The target was an FBD domain-containing protein from Camellia sinensis.

Target sequence: MPYESCFEDEIIPKLMSKWKALEILVLGSSLEMEEILAETAIHCKNLVAFAVISGYIEERHASAIVNLLPNIKRLSLRHAHMARENLVMILKGCKELEYLDVSFCEGFDEGDGEILKLASHISSFKDKGSSLDNYYCEDDCSSFRYDGFFDGYWSE

Starting minibinder sequence: VEVVKVKEIKIEGVVKEKDGRRYELFIHYYTKDDKRNFLFVKPKSKEEAEEMFKDAVEVIREFRSA

Modelled complex:
Amino acid sequence: MPYESCFEDEIIPKLMSKWKALEILVLGSSLEMEEILAETAIHCKNLVAFAVISGYIEERHASAIVNLLPNIKRLSLRHAHMARENLVMILKGCKELEYLDVSFCEGFDEGDGEILKLASHISSFKDKGSSLDNYYCEDDCSSFRYDGFFDGYWSE
Amino acid sequence: VEVVKVKEIKIEGVVKEKDGRRYELFIHYYTKDDKRNFLFVKPKSKEEAEEMFKDAVEVIREFRSA
Repeated sequence: MPYESCFEDEIIPKLMSKWKALEILVLGSSLEMEEILAETAIHCKNLVAFAVISGYIEERHASAIVNLLPNIKRLSLRHAHMARENLVMILKGCKELEYLDVSFCEGFDEGDGEILKLASHISSFKDKGSSLDNYYCEDDCSSFRYDGFFDGYWSE
Repeated sequence: VEVVKVKEIKIEGVVKEKDGRRYELFIHYYTKDDKRNFLFVKPKSKEEAEEMFKDAVEVIREFRSA
């Protein structure tokens, strides 16, 4: 592999250290999420909103969100493969959420009674289209990256 | 749209002055395992966006010289 690959591994952590006033962070996937969130927690003390566009939200990712971003106000995990237990962990650990979007996920059903109860104090909670065995369209995922995935929350 | 590309890292900045303040910085990169990913951030103002864009470009260019 080219020598430059090793240097690129440190670019994202370095950016986080420069962006101390950062309030909104979005990742394309959960790849390297723990490492990125660790740097974010150290350097970006004003962070209020975090999103992951798609991918797998495993136990280690949910744990990282709870342990590193316990005071996050806004969280979006649309189009995620996320076991129900990991969503429950997030709901129990991120107690200051005002906005949570877990629409179009695979791993739990829209309208789940326990999830709705745990999320009852979140003024904007979205679980539309989520299903235990959902097969979602990739075309919708690609168009949501910019214009749609903050719908009703960050729209301008 | 400003685009700066260094070693398969690309930064895109979007400023939408006429329709309000829509400022986004979008960074495409490869992970340690050679998988494509990106991050994007949404500054609160034009001034913050310009400062963050400048910071990002400087960091990426510094890696070129190492």

All structures and changes in binding described here were predicted computationally, and none was measured in the laboratory.

## A56N

Given A56N, the binder was predicted to bind far worse than the starting design, which remained the template, the best design so far. A56, on the binder's helix, had lain at the edge of contact with target L15 and W19. The mutant could not be placed on the target with confidence. A larger, polar amide was probably a poor fit beside these hydrophobic side chains.

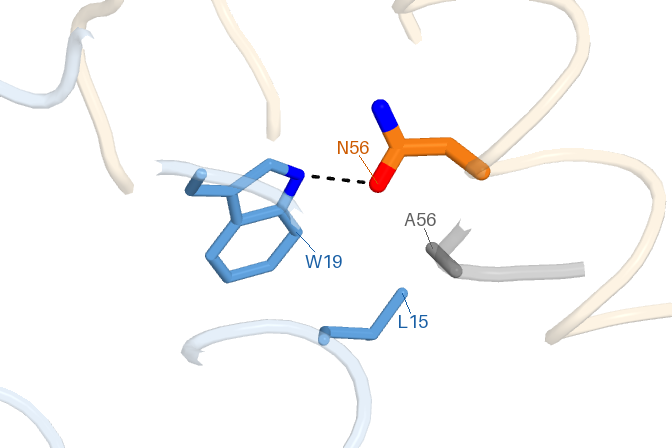
A56N beside target L15 and W19, with the old side chain in gray, the new one in orange and target residues in blue. The close-ups each come from a single predicted structure, whose polar contacts are dashed; the discussion ignores those that don't recur across predictions.

## E24N

For E24N, predicted binding was lower, and the template was kept. E24, on the binder's third strand, had made no consistent contact with the target, and the mutant had no reliable pose. The contacts did not explain the cost of replacing this acid with a neutral amide.

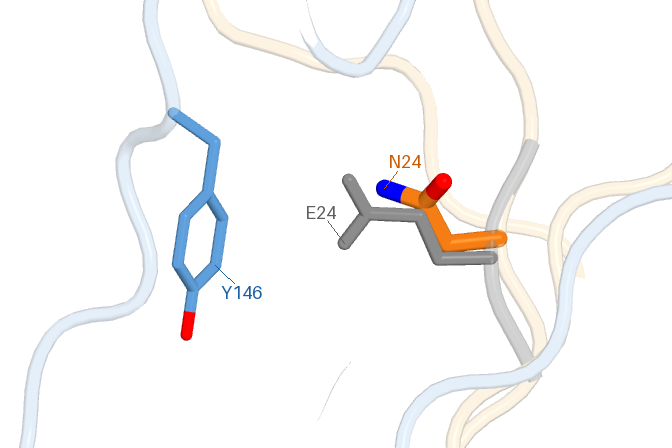
E24N shown with target Y146.

## D55Y

There was reason to expect that D55Y made binding much weaker, and it was discarded. Binder D55 had rested against target K18 from the helix, whereas the mutant's position on the target was uncertain. A small acid complements a lysine, so the lost charge, the bulk of the ring or both may have been responsible.

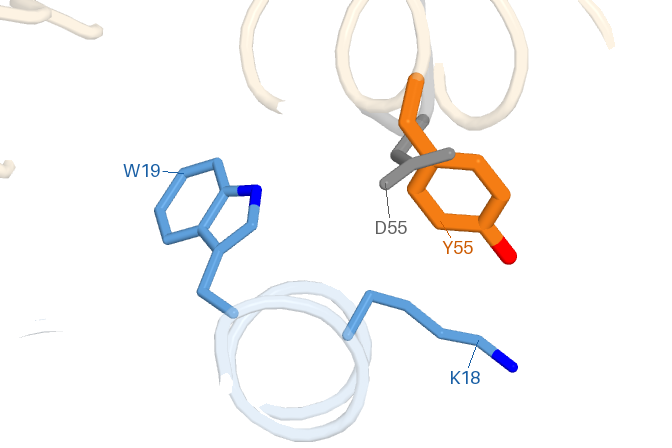
D55Y with target K18 and W19.

## F26L and M52N

According to the model, F26L with M52N greatly weakened the interface, leaving the template unchanged. On the binder's third strand, F26 had packed against target Y146. On its helix, M52 had lain against target W19 and formed a backbone hydrogen bond with it. No dependable complex emerged for the mutant. Both substitutions reduced nonpolar surface facing an aromatic residue, a plausible cause, but their effects could not be separated.

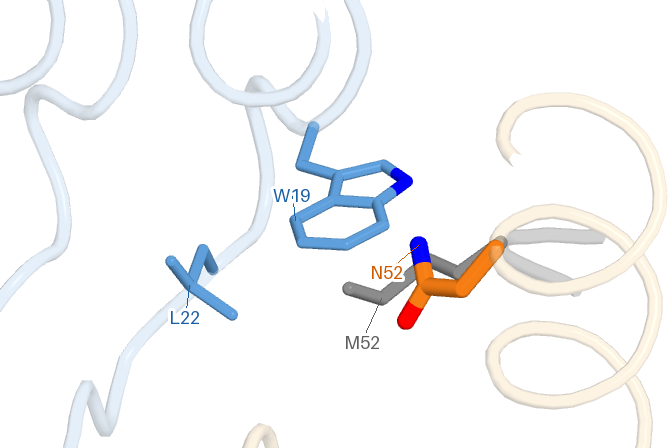
M52N near target W19 and L22.

## Y29V and L39M

With Y29V and L39M, the predicted interaction was severely undermined, and neither was retained. Binder Y29, on the third strand, had contacted target I12, while L39, on the fourth, had contacted target I12 and W19. The mutant yielded no trustworthy pose. Shortening one side chain and making the other more flexible may have loosened their shared packing around that isoleucine.

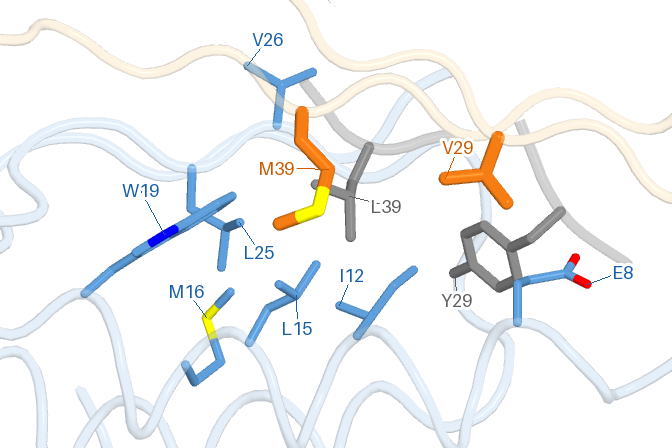
L39M and Y29V among target E8, I12, L15, M16, W19, L25 and V26.

## K44E

A binder carrying K44E was predicted to bind far worse, so the template stood. K44, in the loop after the binder's fourth strand, had packed against target E23 and formed a salt bridge with it. The mutant could not be docked convincingly. Reversing the charge most likely turned an attraction into a repulsion.

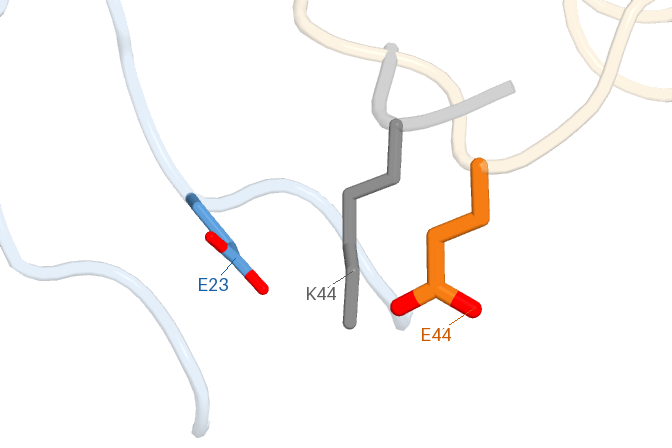
K44E beside target E23.

## Y29Q and A56E

For Y29Q with A56E, computed binding was much lower, and the pair was dropped. Binder Y29 had covered target I12 and binder A56 had skirted target L15 and W19, but the mutant's arrangement was unresolved. Each substitution put a polar group near hydrophobic surface. As with A56N, a larger polar residue at position 56 may have been hard to accommodate, although the loss of tyrosine could equally have contributed.

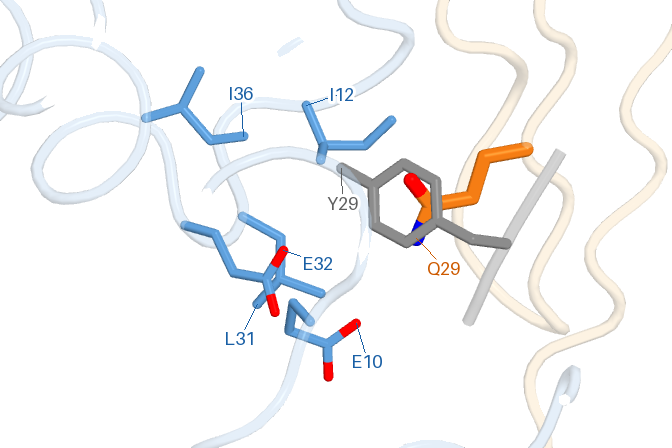
Y29Q with target E10, I12, L31, E32 and I36.

## R21K and R22N

There was reason to expect that R21K with R22N made binding stronger, and this mutant became the template. Both lay in a binder loop. R21 had made no regular contact, while K21 grazed target E156. R22 had grazed that same glutamate, while N22 lightly touched target W154. Binder K42 also gained packing against target W154. The smaller side chains may have let the target's C-terminal tail settle closer, though neither substitution was tested alone.

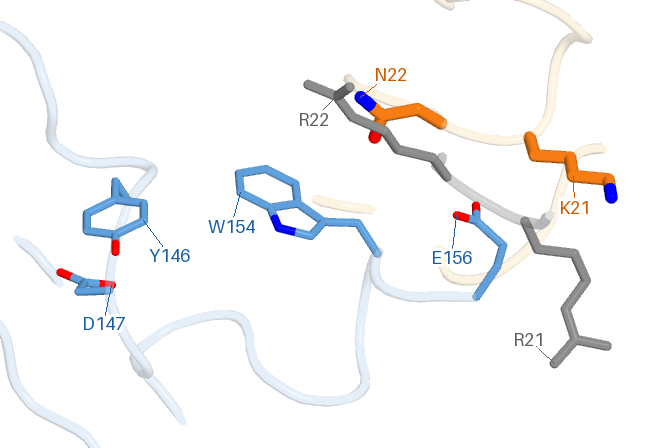
R22N and R21K with target Y146, D147, W154 and E156.

## L39M

The model indicated that L39M alone weakened the interface, so leucine stayed. Binder L39 had packed against target I12 and W19, and M39 kept these contacts while also reaching target L25 and L27. More contacts therefore did not mean better predicted binding. The branched leucine perhaps fitted this hydrophobic patch with less cost in side-chain freedom.

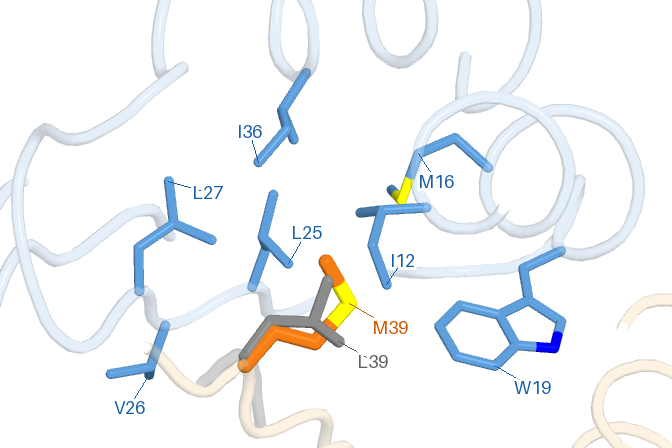
L39M among target I12, M16, W19, L25, V26, L27 and I36.

## H28R and D33K

With H28R and D33K, the modelled interaction was badly undermined, and the template was retained. Neither binder H28, on the third strand, nor D33, in the following loop, had engaged the target consistently. R28 just reached target C141, and K33 found no lasting partner. The binder shifted, bringing A56 onto target L15 but separating Y29 from target I12 and T31 from target E32. Binder N37 also lost its hydrogen bond to the backbone of target S29. This displacement may have accounted for the decline.

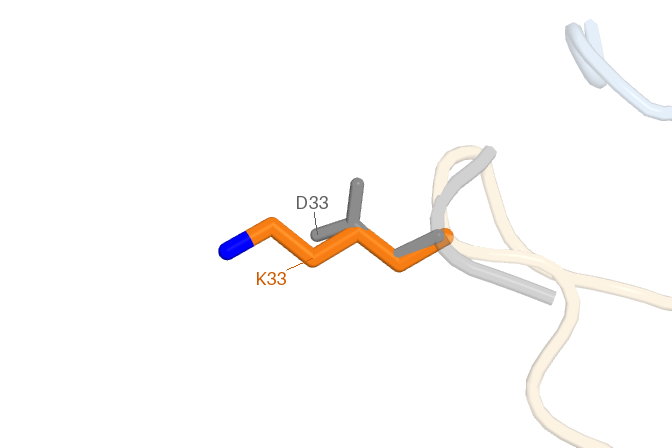
D33K, with the old binder laid onto the new pose.

## F38D

Given F38D, the binder was expected to bind far worse, and the substitution was rejected. F38, on the binder's fourth strand, had shared a backbone hydrogen bond with target G28 and packed against target G28 and I53. The mutant had no credible pose. Aspartate, which is short, charged and poorly suited to β-strands, probably compromised both the packing and the backbone pairing.

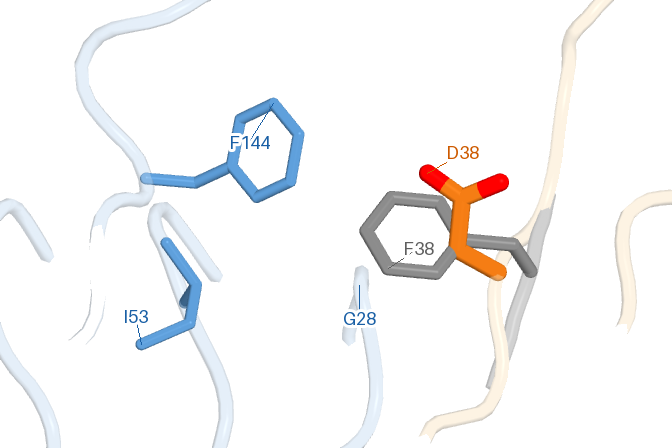
F38D with target G28, I53 and F144.

## D19N and D33K

For D19N with D33K, predicted binding was higher, and both entered the template. Neither binder loop position held a persistent contact before or after. Elsewhere, binder I27 gained packing on target F7, and binder Y29 left target I12 to pack against and hydrogen-bond with target E8. Binder T31 lost contact with target E32. Removing negative charge may have suited this acidic target. Since D33K had also accompanied H28R, it evidently did not ensure a predicted gain, and neither substitution could be credited individually.

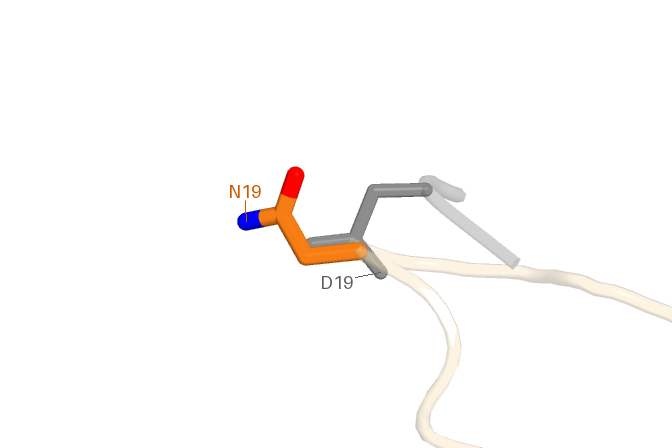
D19N, with the old binder laid onto the new pose.

## E48D

There was reason to expect that E48D made binding weaker, so it was not adopted. E48, on the binder's helix, had brushed target A21 and L22, which the shorter D48 no longer reached reliably. Binder I9 moved from target F7 to C6, while binder I11 and A56 gained contact with target F7 and L15, respectively. However, binder E24 lost a salt bridge to target R145, and binder L25 left target W19. The longer glutamate may have helped to seat the helix.

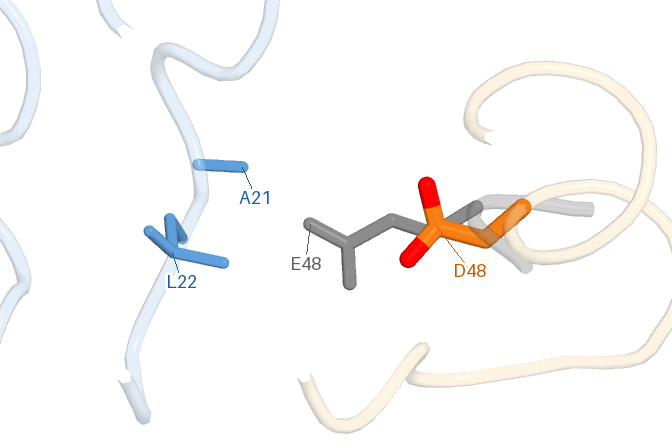
E48D near target A21 and L22.

## H28Y and N37Y

In the model, H28Y with N37Y weakened the interface sharply, and the template was unchanged. Binder H28 had lacked a stable contact, but N37, on the fourth strand, had hydrogen-bonded to target E8 and S29 and packed against target G28. No reliable placement was found for the mutant. A bulky ring probably could not reproduce the compact bonding of asparagine, although H28Y may also have mattered.

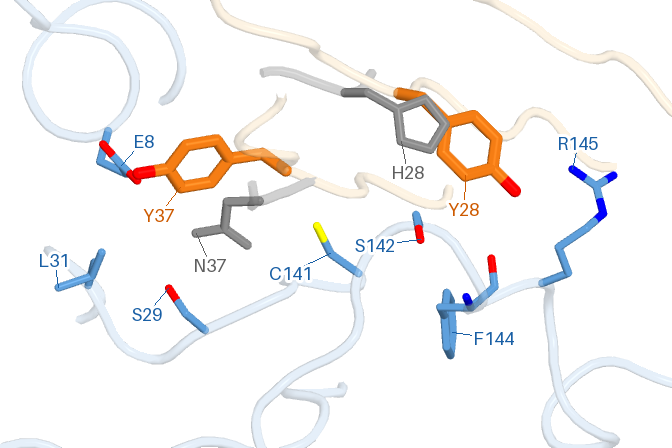
N37Y and H28Y, with the mutant laid onto the earlier design's pose, among target E8, S29, L31, C141, S142, F144 and R145.

## F63V

Owing to F63V, the predicted interaction was greatly reinforced, and the mutant became the template. Near the end of the binder's helix, F63 had packed against target E10 and I11, whereas V63 met target I11 and K14. Binder K32 gained packing on target E32 and a salt bridge to target E35, and binder K35 gained contact with target L31. Binder Y29 and N37 gave up their interactions with target E8. The smaller hydrophobic residue probably let the two helices fit together more comfortably.

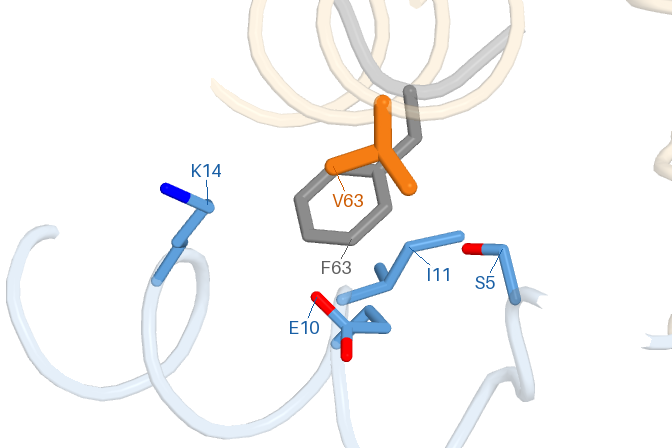
F63V with target S5, E10, I11 and K14.

## F26I and T31D

A binder given F26I and T31D was predicted to bind far worse, and both were set aside. On its third strand, F26 had packed against target F144, a contact that I26 failed to maintain. D31, like T31, lay against target L31. Binder I27 exchanged target F7 for L15 and W19, and binder Y29 returned to target I12. Binder K32 lost its salt bridge to target D9, and binder K35 left target L31. The missing ring and the added charge were both plausible causes.

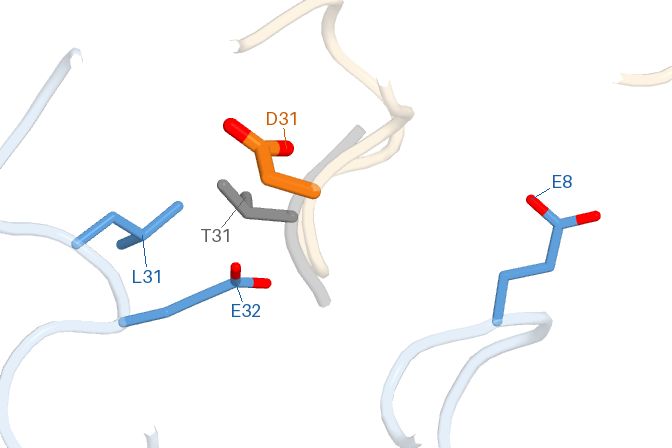
T31D with target E8, L31 and E32.

## K42V and E48I

For K42V with E48I, modelled binding was much lower, and the template stood. Binder V42 preserved the lysine's packing on target I24, F150 and Y153 and added a backbone hydrogen bond with target I24. Binder I48 lost the glutamate's slight contact with target A21. Although binder I27 gained target W19, binder K32 parted from target E32 and E35, and binder N37 lost its hydrogen bond to the backbone of target G28. These distant losses may have outweighed the local gain.

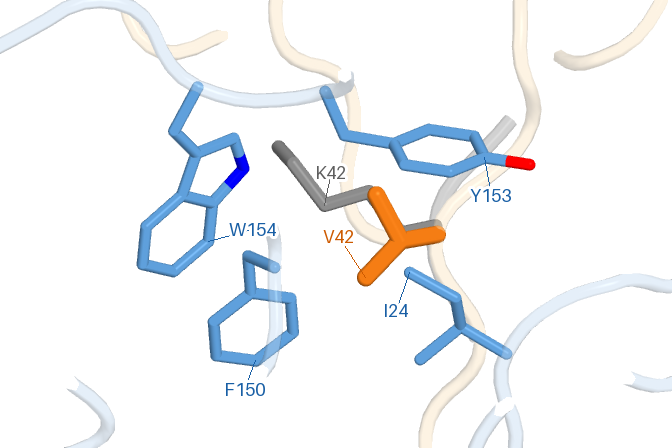
K42V with target I24, F150, Y153 and W154.

## Y30K and T31D

There was reason to expect that Y30K with T31D made binding much weaker, and neither was carried forward. Binder Y30 had grazed target F7 and T31 had rested on target L31, but neither replacement held a contact. Binder F38, L39 and V41 gained packing on target V26, I12 and L25, respectively. Meanwhile, binder K32 lost target C6, E32 and its salt bridge to D9. Altering the end of the third strand apparently dislodged the adjoining loop.

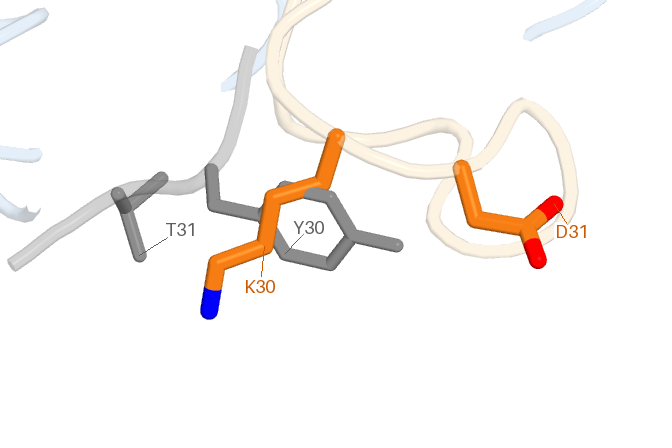
T31D and Y30K, with the old binder laid onto the new pose.

## T31D and E48D

The model suggested that T31D with E48D weakened the interface, so the template was kept. Binder position 31 moved from target L31 to target D9, bringing like charges together, and D48 lacked the glutamate's light contact with target A21. In the shifted pose, binder Y29 and L39 gained target I12, and Y29 also target I11. Binder I27 and Y29 left target F7, and binder L25 left target W19. Repulsion may have contributed, but E48D alone had already lowered predicted binding on an earlier template.

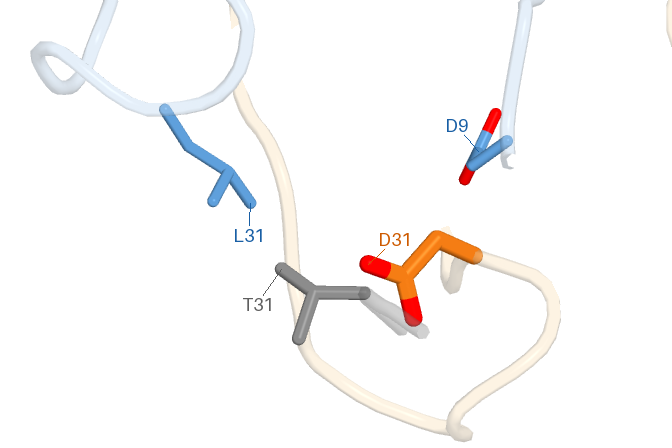
T31D with target D9 and L31, with the old binder laid onto the new pose.

## The final design and the target's preferences

The best design carried D19N, R21K, R22N, D33K and F63V. Its interface was modelled with confidence, and it was predicted to bind far better than the starting design.

Final sequence: VEVVKVKEIKIEGVVKEKNGKNYELFIHYYTKKDKRNFLFVKPKSKEEAEEMFKDAVEVIREVRSA

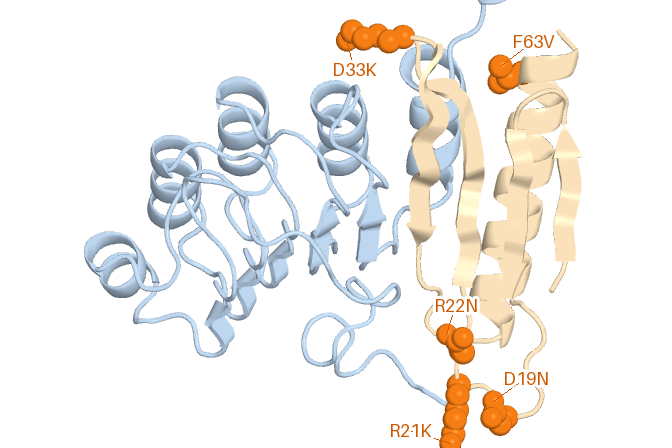
The whole final complex, with the target in pale blue, the binder in pale orange and the side chains that differ from the start as orange spheres.

The predictions favored a binder strand paired with the target's, with F38 and F40 bonding to the backbone of target G28 and V26. Hydrophobic binder residues surrounded this pairing: L25, L39, V41 and M52 on target W19, F26 on target F144, and I27 and Y29 on target F7. Along the helix, binder V59, I60 and V63 covered target I11. Among substitutions tested alone, valine was preferred to phenylalanine at binder position 63, leucine to methionine at 39, and alanine to asparagine at 56.

Around this core, the predictions favored complementary charges. Binder K44 paired with target E23, K32 with target D9 and E35, K33 with target E32, and E24 with target R145, while D55 lay against target K18. The small polar N37 bonded to target G28 and S29, and N22 rested on target W154.

The changes to avoid, on these predictions, were an acid at binder position 38 or 44, a bulky ring at 55, and shortening of the glutamate at 24 or 48. Aspartate at 31 and replacements of F26, H28 or Y29 also consistently accompanied weaker predicted binding, though that evidence was less direct because each came with a second substitution.